# A minibinder against a Novosphingobium tetratricopeptide repeat protein

The surface covered by the binder ran across several helices and neighbouring loops of a tetratricopeptide repeat protein from an unclassified Novosphingobium. It mixed hydrophobic side chains with charged patches and a stretch rich in proline and glycine. All structures and binding outcomes described here were computed, and none was measured.

Target sequence, possibly a single domain: MNPIEFDQGEDGWRHLASNEGCEREAAELIQKYVQYNENQLDEDIRPLLRWHRGQLLALSGNYAQAIPEMTASKKRASADIDGWNLYVEGTIAFLENDRAALDRAAFDLKALKRPPGYPGGDVDWPPNLSILGMLGKCFGSPYKKAYGGGC

Starting binder, 72 residues: MRESFEEVVREVERAIEAGDLRELERLALILIYREDALEIYREAREKFAGSPERQKLVDRLARIVFSDGRSI

A model of the two together, with the target as the first chain:
Amino acid sequence: MNPIEFDQGEDGWRHLASNEGCEREAAELIQKYVQYNENQLDEDIRPLLRWHRGQLLALSGNYAQAIPEMTASKKRASADIDGWNLYVEGTIAFLENDRAALDRAAFDLKALKRPPGYPGGDVDWPPNLSILGMLGKCFGSPYKKAYGGGC
Amino acid sequence: MRESFEEVVREVERAIEAGDLRELERLALILIYREDALEIYREAREKFAGSPERQKLVDRLARIVFSDGRSI
């Protein structure tokens, strides 16, 4: 299975994760996929696979393992044009029960200037700001409830 | 996948010119992972600026690349 089919397709890890309670198993599937395909993975897809594994671990309640995966998803500053690193930092702050760091990340993300030519219309600016807002609103709840907005 | 910038730009433009939605969505998924995705998107937006029907395809590309495809 090519990496794009694995990460985005219905036959990859998303199929397993669609079953309630299978988040840990889906995270293991990503880890095995990365290990098996170590020499063939594009360096651009690795950070997003690490992010998705981190999210699955957080959804399963395993914050200690999630945080290193989420940290590994960060982009170089020159590649981070829409606040991805701030979204990651805010999410990690939530998992670490650090309200001040979460609020700081959300504030900085909200203040981020839109790059010239960045898509308008039904593409939100900045992306993921609403997610950090929901984590703030649900602060103190498990990530599983806060990410889904059901706190 | 390590297609060159020029190859991907050409493929995106061809898919939009043909109205090939399946191919465009395949290319959009590739763009989720590329650091030059914004530049590729800008090329497509500029090329089809005068075509409202083509702009809908450019907007669909952008939604996949910069919103839907990055979500869990």

At the start, the binder's helix 2 and the adjoining Tyr33 lay against target Ile4 and Gln8. Helices 3 and 4 met the target loop around Tyr118 and Pro119, and the tail ended with Ile72 beside target Trp13. Each mutant was built from, and compared with, the best design so far, called the incumbent.

## Ser71 to Gln

Changing binder Ser71 to Gln increased predicted affinity. This tail residue kept its backbone hydrogen bond to target Arg14 and added a hydrogen bond to target Asn128. The longer amide side chain may have reached a partner that serine could not. The mutant became the incumbent.

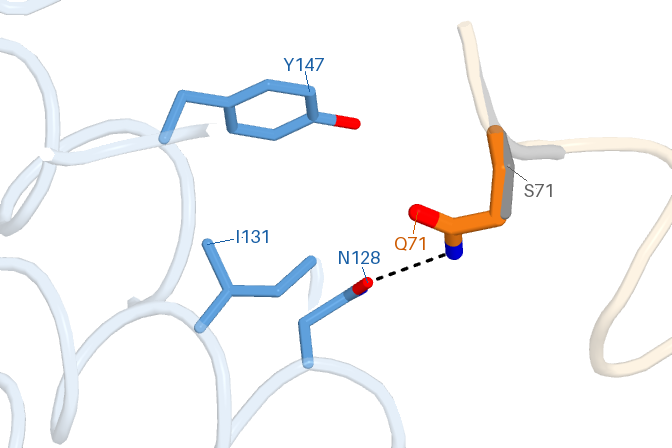
Ser71 to Gln near target Asn128, Ile131 and Tyr147, with the old side chain gray, the new one orange and target residues blue. Dashes in these pictures mark polar contacts in a single prediction; the discussion ignores those that don't recur across predictions.

## Arg45 to Thr, Phe66 to Val, Gly69 to Ser and Arg70 to Asp

Predicted affinity fell sharply with these four substitutions, and the binder shifted. In helix 3, Thr45 lost arginine's hold on target Gly117, while Val66 in helix 4 still touched target Tyr118 and Pro119. In the tail, Ser69 traded target Gln8 for Tyr87 and Asn128, and Asp70 replaced the salt bridge to target Asp82 with a hydrogen bond to Tyr147. No single substitution could be blamed.

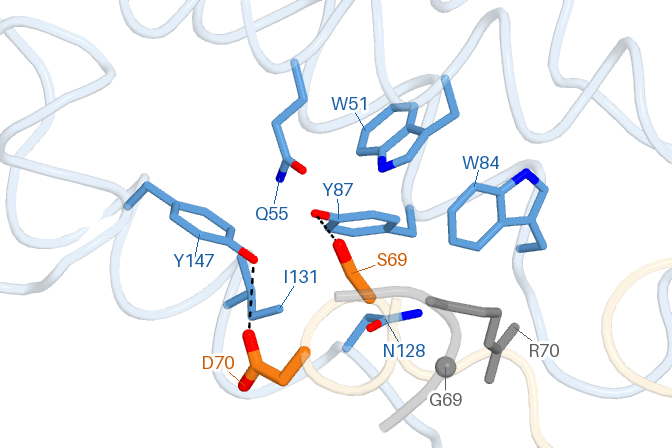
Gly69 to Ser and Arg70 to Asp near target Tyr87, Asn128 and Tyr147, with the old binder laid onto the new pose.

## Ile72 to Leu

Replacing the binder's Ile72 with Leu left predicted affinity essentially unchanged. Leucine kept the packing against target Trp13, Gln55 and Leu56 and extended it to Leu59 and Tyr147, while binder Gln71 lost its bond to target Asn128. This largely hydrophobic pocket seemed to accept either isomer. The incumbent kept Ile72.

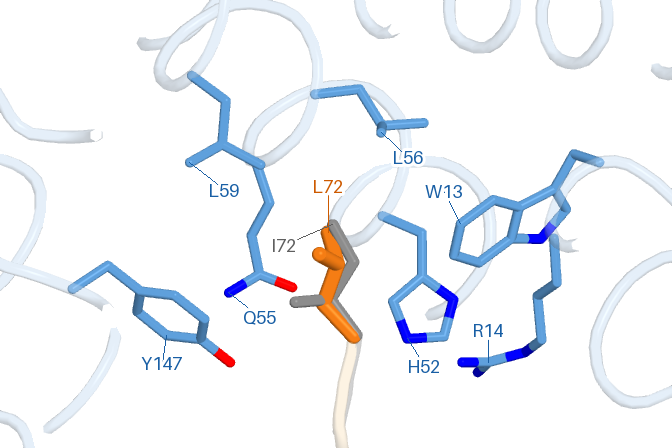
Ile72 to Leu among target Trp13, Gln55, Leu56, Leu59 and Tyr147.

## Tyr41 to Phe

The Tyr41 to Phe substitution in helix 3 caused a large decrease in predicted affinity. Tyrosine had rested on target Pro119, but the mutant could not be placed reliably. Only a hydroxyl had been removed, and the packing contact did not explain why that mattered so much.

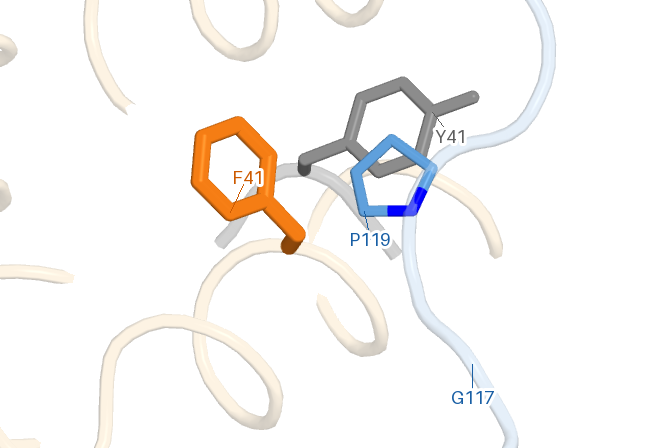
Tyr41 to Phe beside target Gly117 and Pro119.

## Ile30 to Val

Shortening Ile30 to Val in helix 2 made no appreciable difference to predicted affinity. Both side chains leaned on target Ile4, suggesting that the extra carbon contributed little there. The substitution was not retained.

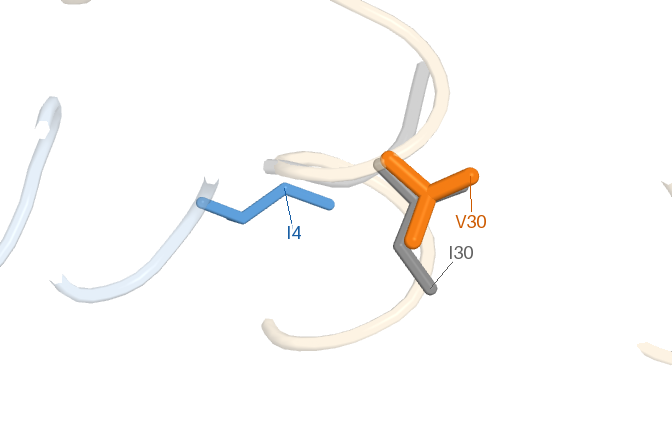
Ile30 to Val beside target Ile4.

## Tyr41 to Ile

With binder Tyr41 changed to Ile, predicted affinity dropped steeply. Isoleucine lost target Pro119 and found no lasting partner. Aromatic rings stack well on proline, but since phenylalanine had also fared badly, the position appeared to need more than a ring or hydrophobic bulk.

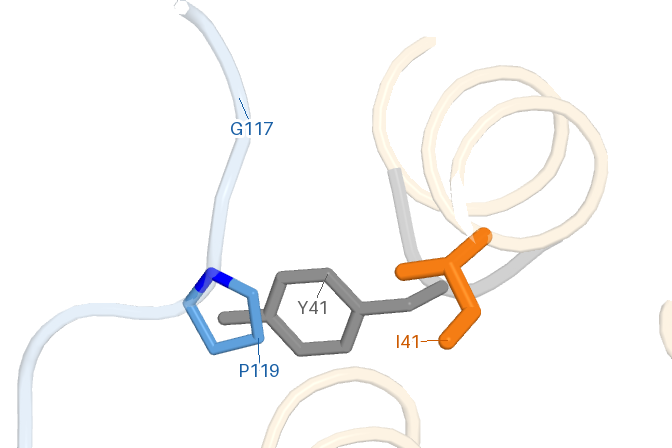
Tyr41 to Ile beside target Gly117 and Pro119.

## Arg70 to His

Predicted affinity decreased when the tail's Arg70 became His. Arginine had formed a salt bridge with target Asp82, though close to the like-charged Lys75. Histidine instead packed against target Leu48 and Trp84, with a backbone hydrogen bond to His52. The binder shifted, and Leu29 and Ile32 in its helix 2 left target Gln8. In this setting, the new packing apparently did not offset the losses.

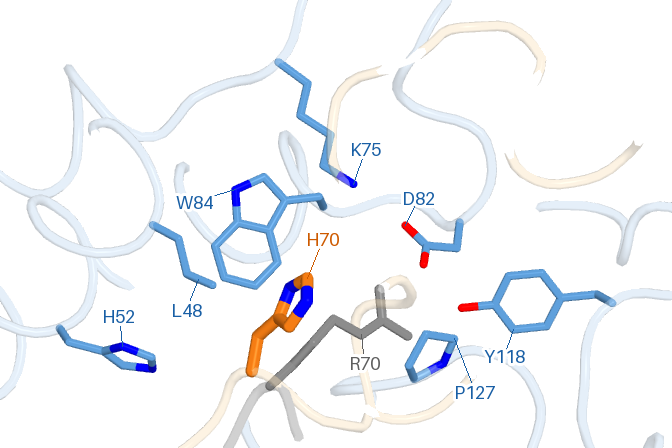
Arg70 to His near target Leu48, His52, Lys75, Asp82 and Trp84.

## Leu29 to Met

The Leu29 to Met mutant matched the incumbent in predicted affinity. Leucine in helix 2 had touched target Ile4 and Gln8, whereas the flexible methionine touched only Gln8. That contact with Ile4 therefore seemed dispensable. Leu29 stayed.

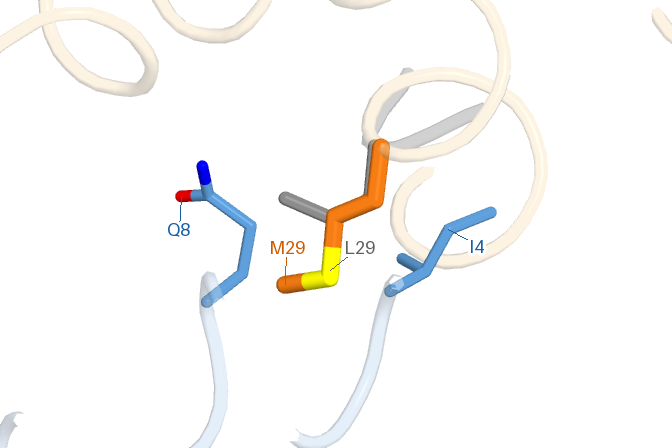
Leu29 to Met beside target Ile4 and Gln8.

## Tyr33 to His, Ala62 to Asp, Phe66 to Arg and Ile72 to Ala

Together, these substitutions greatly decreased predicted affinity and left no dependable model of the complex. Binder Tyr33 had packed against target Ile4, Gln8, Ile45 and Leu48 and hydrogen-bonded to Asp7 and Gln8. Ala62 and Phe66 in helix 4 had covered target Pro119, and Ile72 had occupied the pocket at target Trp13. Putting charges against proline while shrinking the other side chains plausibly removed too much nonpolar packing, though the effects could not be separated.

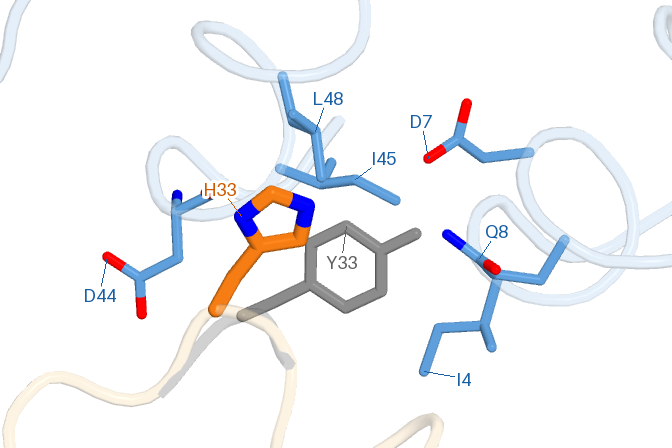
Tyr33 to His near target Ile4, Asp7, Gln8 and Leu48, with the mutant laid onto the earlier design's pose.

## Tyr33 to Leu

On its own, Tyr33 to Leu produced a large fall in predicted affinity. Sitting in the loop after helix 2, leucine gave up the hydrogen bonds to target Asp7 and Gln8 and settled against Pro47, Leu48, Lys75 and Trp84. Nonpolar packing alone seemed a poor replacement for a ring with a hydrogen-bonding tip.

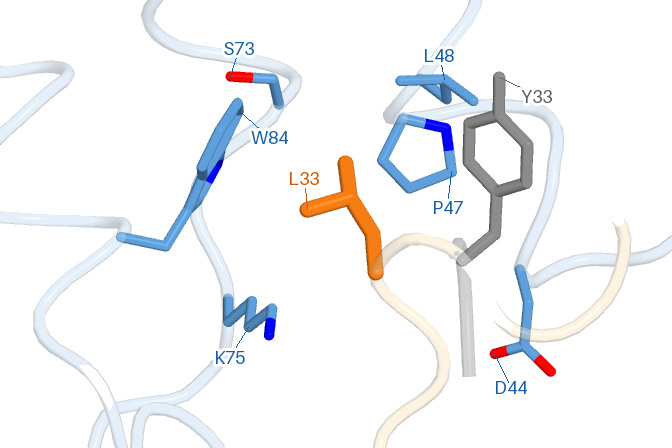
Tyr33 to Leu near target Pro47, Leu48, Lys75 and Trp84, with the old binder laid onto the new pose.

## Tyr33 to Leu, Phe66 to Ile, Arg70 to Leu and Ile72 to Met

This mutant showed a steep decrease in predicted affinity, and its placement was uncertain. It removed the binder's aromatic rings beside target Leu48 and Pro119, took away the charge paired with target Asp82, and put a more flexible chain by target Trp13. Leu33 had been very costly alone, so little could be inferred about the others.

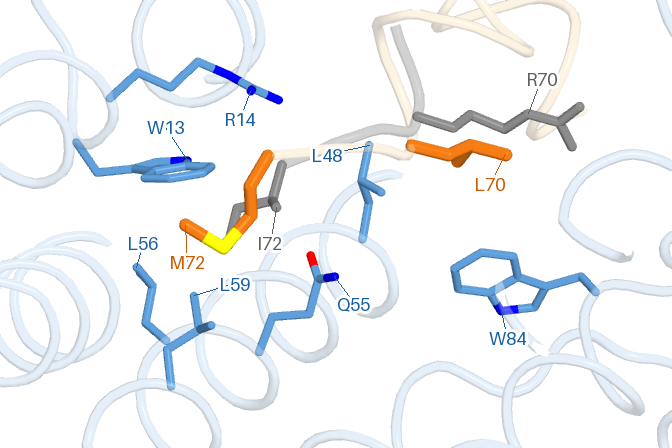
Ile72 to Met and Arg70 to Leu near target Trp13, Leu48, Gln55 and Trp84.

## Ile72 to Tyr

Enlarging the terminal Ile72 to Tyr lowered predicted affinity. Tyrosine kept target Trp13 and Leu56, reached Ala17, Leu59 and Tyr147, and formed hydrogen bonds with Ala17 and Gln55. These added contacts did not account for the decrease, although the pocket may suit a compact aliphatic group better.

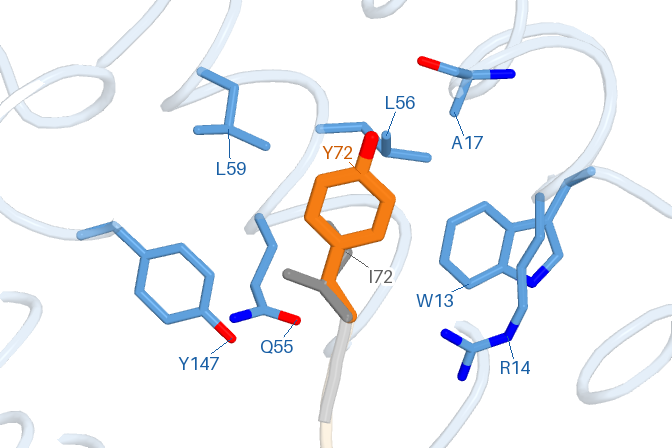
Ile72 to Tyr among target Trp13, Ala17, Gln55, Leu59 and Tyr147.

## Arg2 to Lys, Ile30 to Val, Glu35 to Tyr and Tyr41 to Arg

A large decrease in predicted affinity followed these substitutions, and no trustworthy binding mode emerged. In the binder's loops, Arg2 had paired with target Asp42 and Asp44, and Glu35 with target Arg76. Lysine preserved the first charge, but tyrosine removed the second. Val30, at the position facing target Ile4, had been harmless alone. Losing Tyr41 from target Pro119 was a likely contributor, given its earlier replacements.

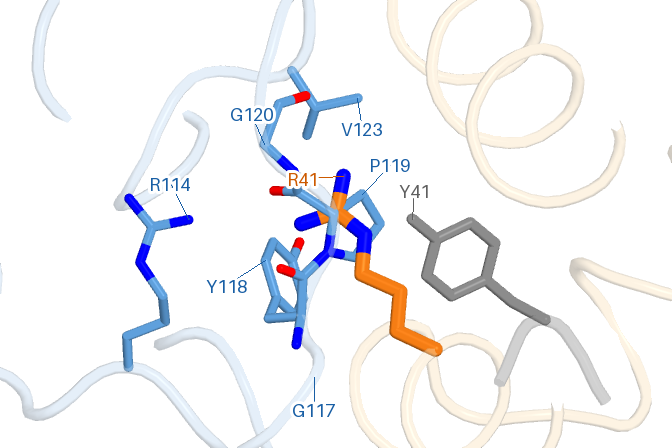
Tyr41 to Arg near target Gly117, Tyr118 and Pro119, with the mutant laid onto the earlier design's pose.

## Arg42 to Tyr

Substituting Tyr for Arg42 in helix 3 cut predicted affinity severely. Tyrosine preserved the hydrogen bond to the backbone of target Pro116 and added packing on Gly117, so local contacts offered no explanation. Farther away, binder Ile30 and Tyr33 left target Ile4, and Ile32 left target Gln8.

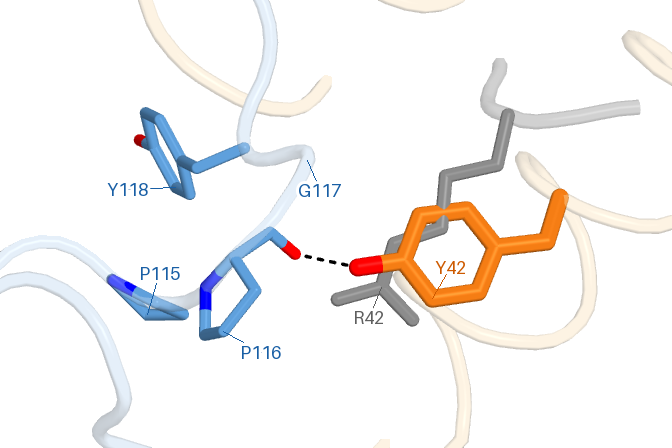
Arg42 to Tyr beside target Pro115, Pro116, Gly117 and Tyr118.

## Tyr33 to Phe, Arg45 to Ser, Gln71 to Tyr and Ile72 to Val

Predicted affinity was much lower for this combination, which also moved the binder. Phe33 took up the same contacts as Leu33 had, without hydrogen bonds, and Ser45 let go of target Gly117. Tyr71 lost target Arg14 and Asn128 and only grazed Gln8, while Val72 left the pocket at target Trp13 for Leu48. The result was consistent with a role for the Tyr33 hydroxyl but did not isolate it.

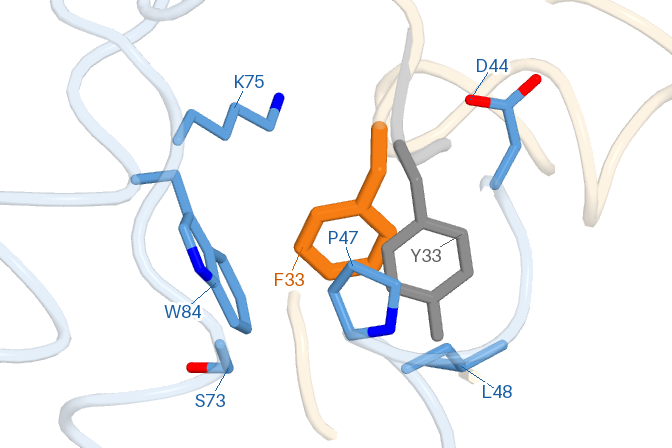
Tyr33 to Phe near target Pro47, Leu48, Lys75 and Trp84, with the old binder laid onto the new pose.

## Phe66 to Val

Taken alone, Phe66 to Val in helix 4 decreased predicted affinity by a wide margin. Valine still touched target Tyr118 but exchanged Pro119 for Pro127, and the binder shifted. A broad ring probably covered the tyrosine and proline better than a short branched group could. This substitution might have sufficed to explain the earlier combination that contained it.

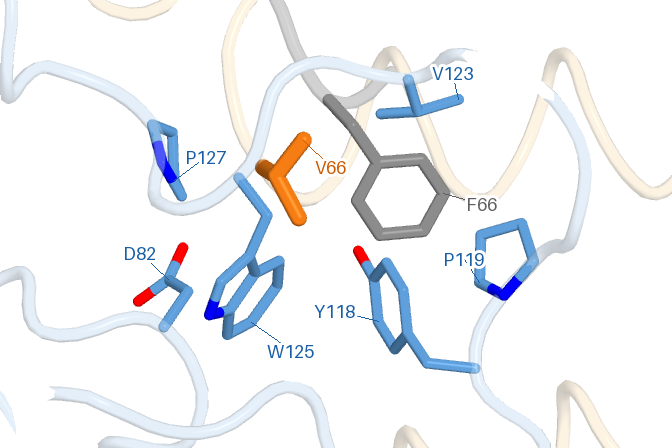
Phe66 to Val near target Tyr118, Pro119, Val123 and Pro127.

## Ile30 to Leu

Exchanging Ile30 for Leu in helix 2 raised predicted affinity. The side chain moved from target Ile4 to Asp42, which also hydrogen-bonded to the backbone of binder Met1. Binder Arg22 gained a salt bridge with target Glu5, and the Ile32 backbone bonded to target Lys75, although Tyr33 lost target Ile4 and Asp7. Leucine's different branching may have seated the helix better, but similar contact changes had appeared in poorer mutants. This design became the incumbent.

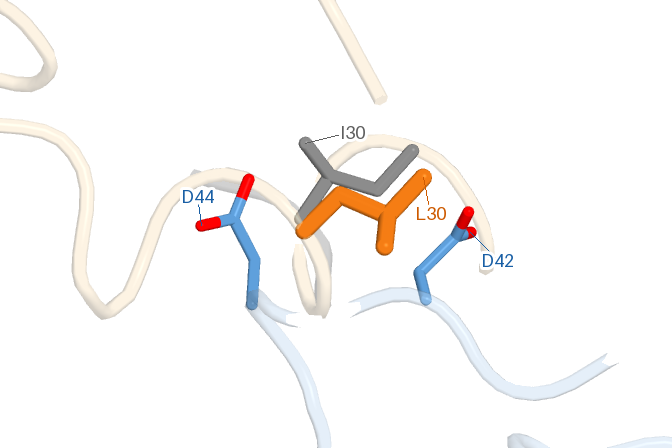
Ile30 to Leu near target Asp42 and Asp44, with the old binder laid onto the new pose.

## Glu25 to Lys, Arg42 to Val, Arg70 to His and Ile72 to Leu

These four substitutions increased predicted affinity, and all passed into a new incumbent. In helix 2, Glu25 had only brushed target Ile4, and Lys25 had no stable partner. Val42 kept packing on target Gly117 without arginine's bond to Pro116. His70 gave up the salt bridge to target Asp82 and the proximity to Lys75, nestling against Leu48, Trp51 and Trp84 with backbone bonds to Trp51 and His52. Leu72 traded target Leu56 for Leu59 and added a backbone bond to Arg14.

Earlier, His70 alone had been unfavorable and Leu72 neutral. The gain may have depended on their pairing, on Leu30 or on the other substitutions, so none could take individual credit.

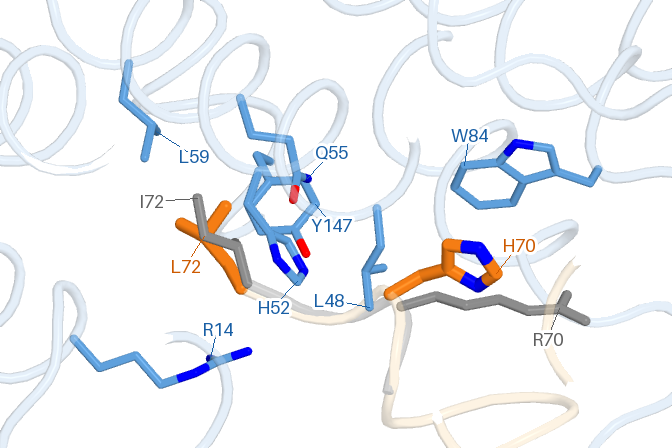
Arg70 to His and Ile72 to Leu near target Arg14, Leu48, His52, Leu59 and Trp84.

## Leu72 to Glu

Turning the terminal Leu72 into Glu decreased predicted affinity. Glutamate made no persistent contact, abandoning target Trp13, Gln55, Leu59 and Tyr147, probably because burying a carboxylate there was costly. Binder Gly69 and His70 also lost their backbone hydrogen bonds, while Asp68 found target Pro127, Asn128 and Ile131. Leu72 was kept.

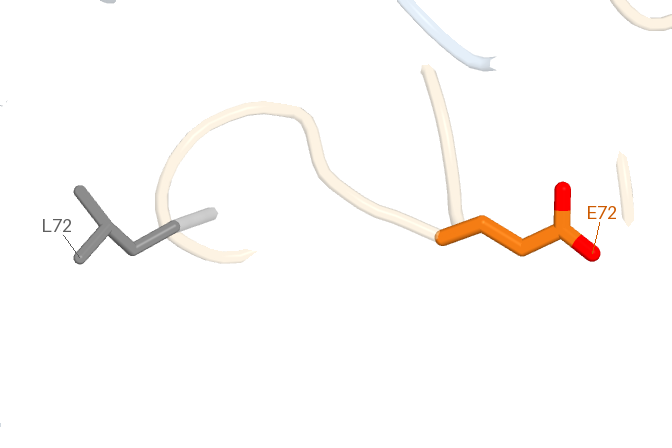
Leu72 to Glu, with the old binder laid onto the new pose and no target residue close enough to be drawn.

## The best design and what the target favors

The best design carried Glu25 to Lys, Ile30 to Leu, Arg42 to Val, Arg70 to His, Ser71 to Gln and Ile72 to Leu. Its predicted affinity was far above that of the starting binder, and its interface was modelled with confidence.

Final binder: MRESFEEVVREVERAIEAGDLRELKRLALLLIYREDALEIYVEAREKFAGSPERQKLVDRLARIVFSDGHQL

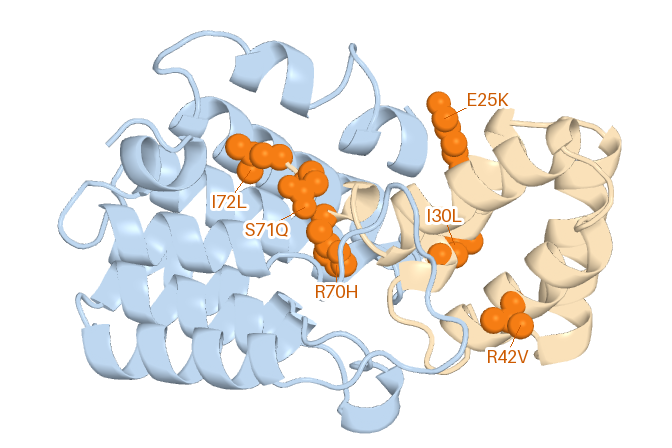
The final complex, with the target pale blue, the binder pale orange and side chains that differ from the start shown as orange spheres.

The predictions favored tyrosine at binder position 41 and phenylalanine at 66, both against the target's Pro119 loop. They also favored tyrosine at 33, which ended up among target Pro47, Leu48, Ser73 and Lys75, hydrogen-bonded to the Ser73 backbone. Helix 2 tolerated conservative changes at 29 and 30, with leucine preferred at 30.

In the binder's tail, the predictions favored leucine or isoleucine at 72 for the target's Trp13 pocket, and glutamine over serine at 71, even though its bond to target Asn128 did not persist. His70, against target Trp51 and Trp84, and Val42, against target Gly117, were supported only as part of their combination. The choices to avoid were replacing the binder's Tyr33, Tyr41 or Phe66, placing tyrosine at 42, and putting a bulky ring or negatively charged side chain at 72.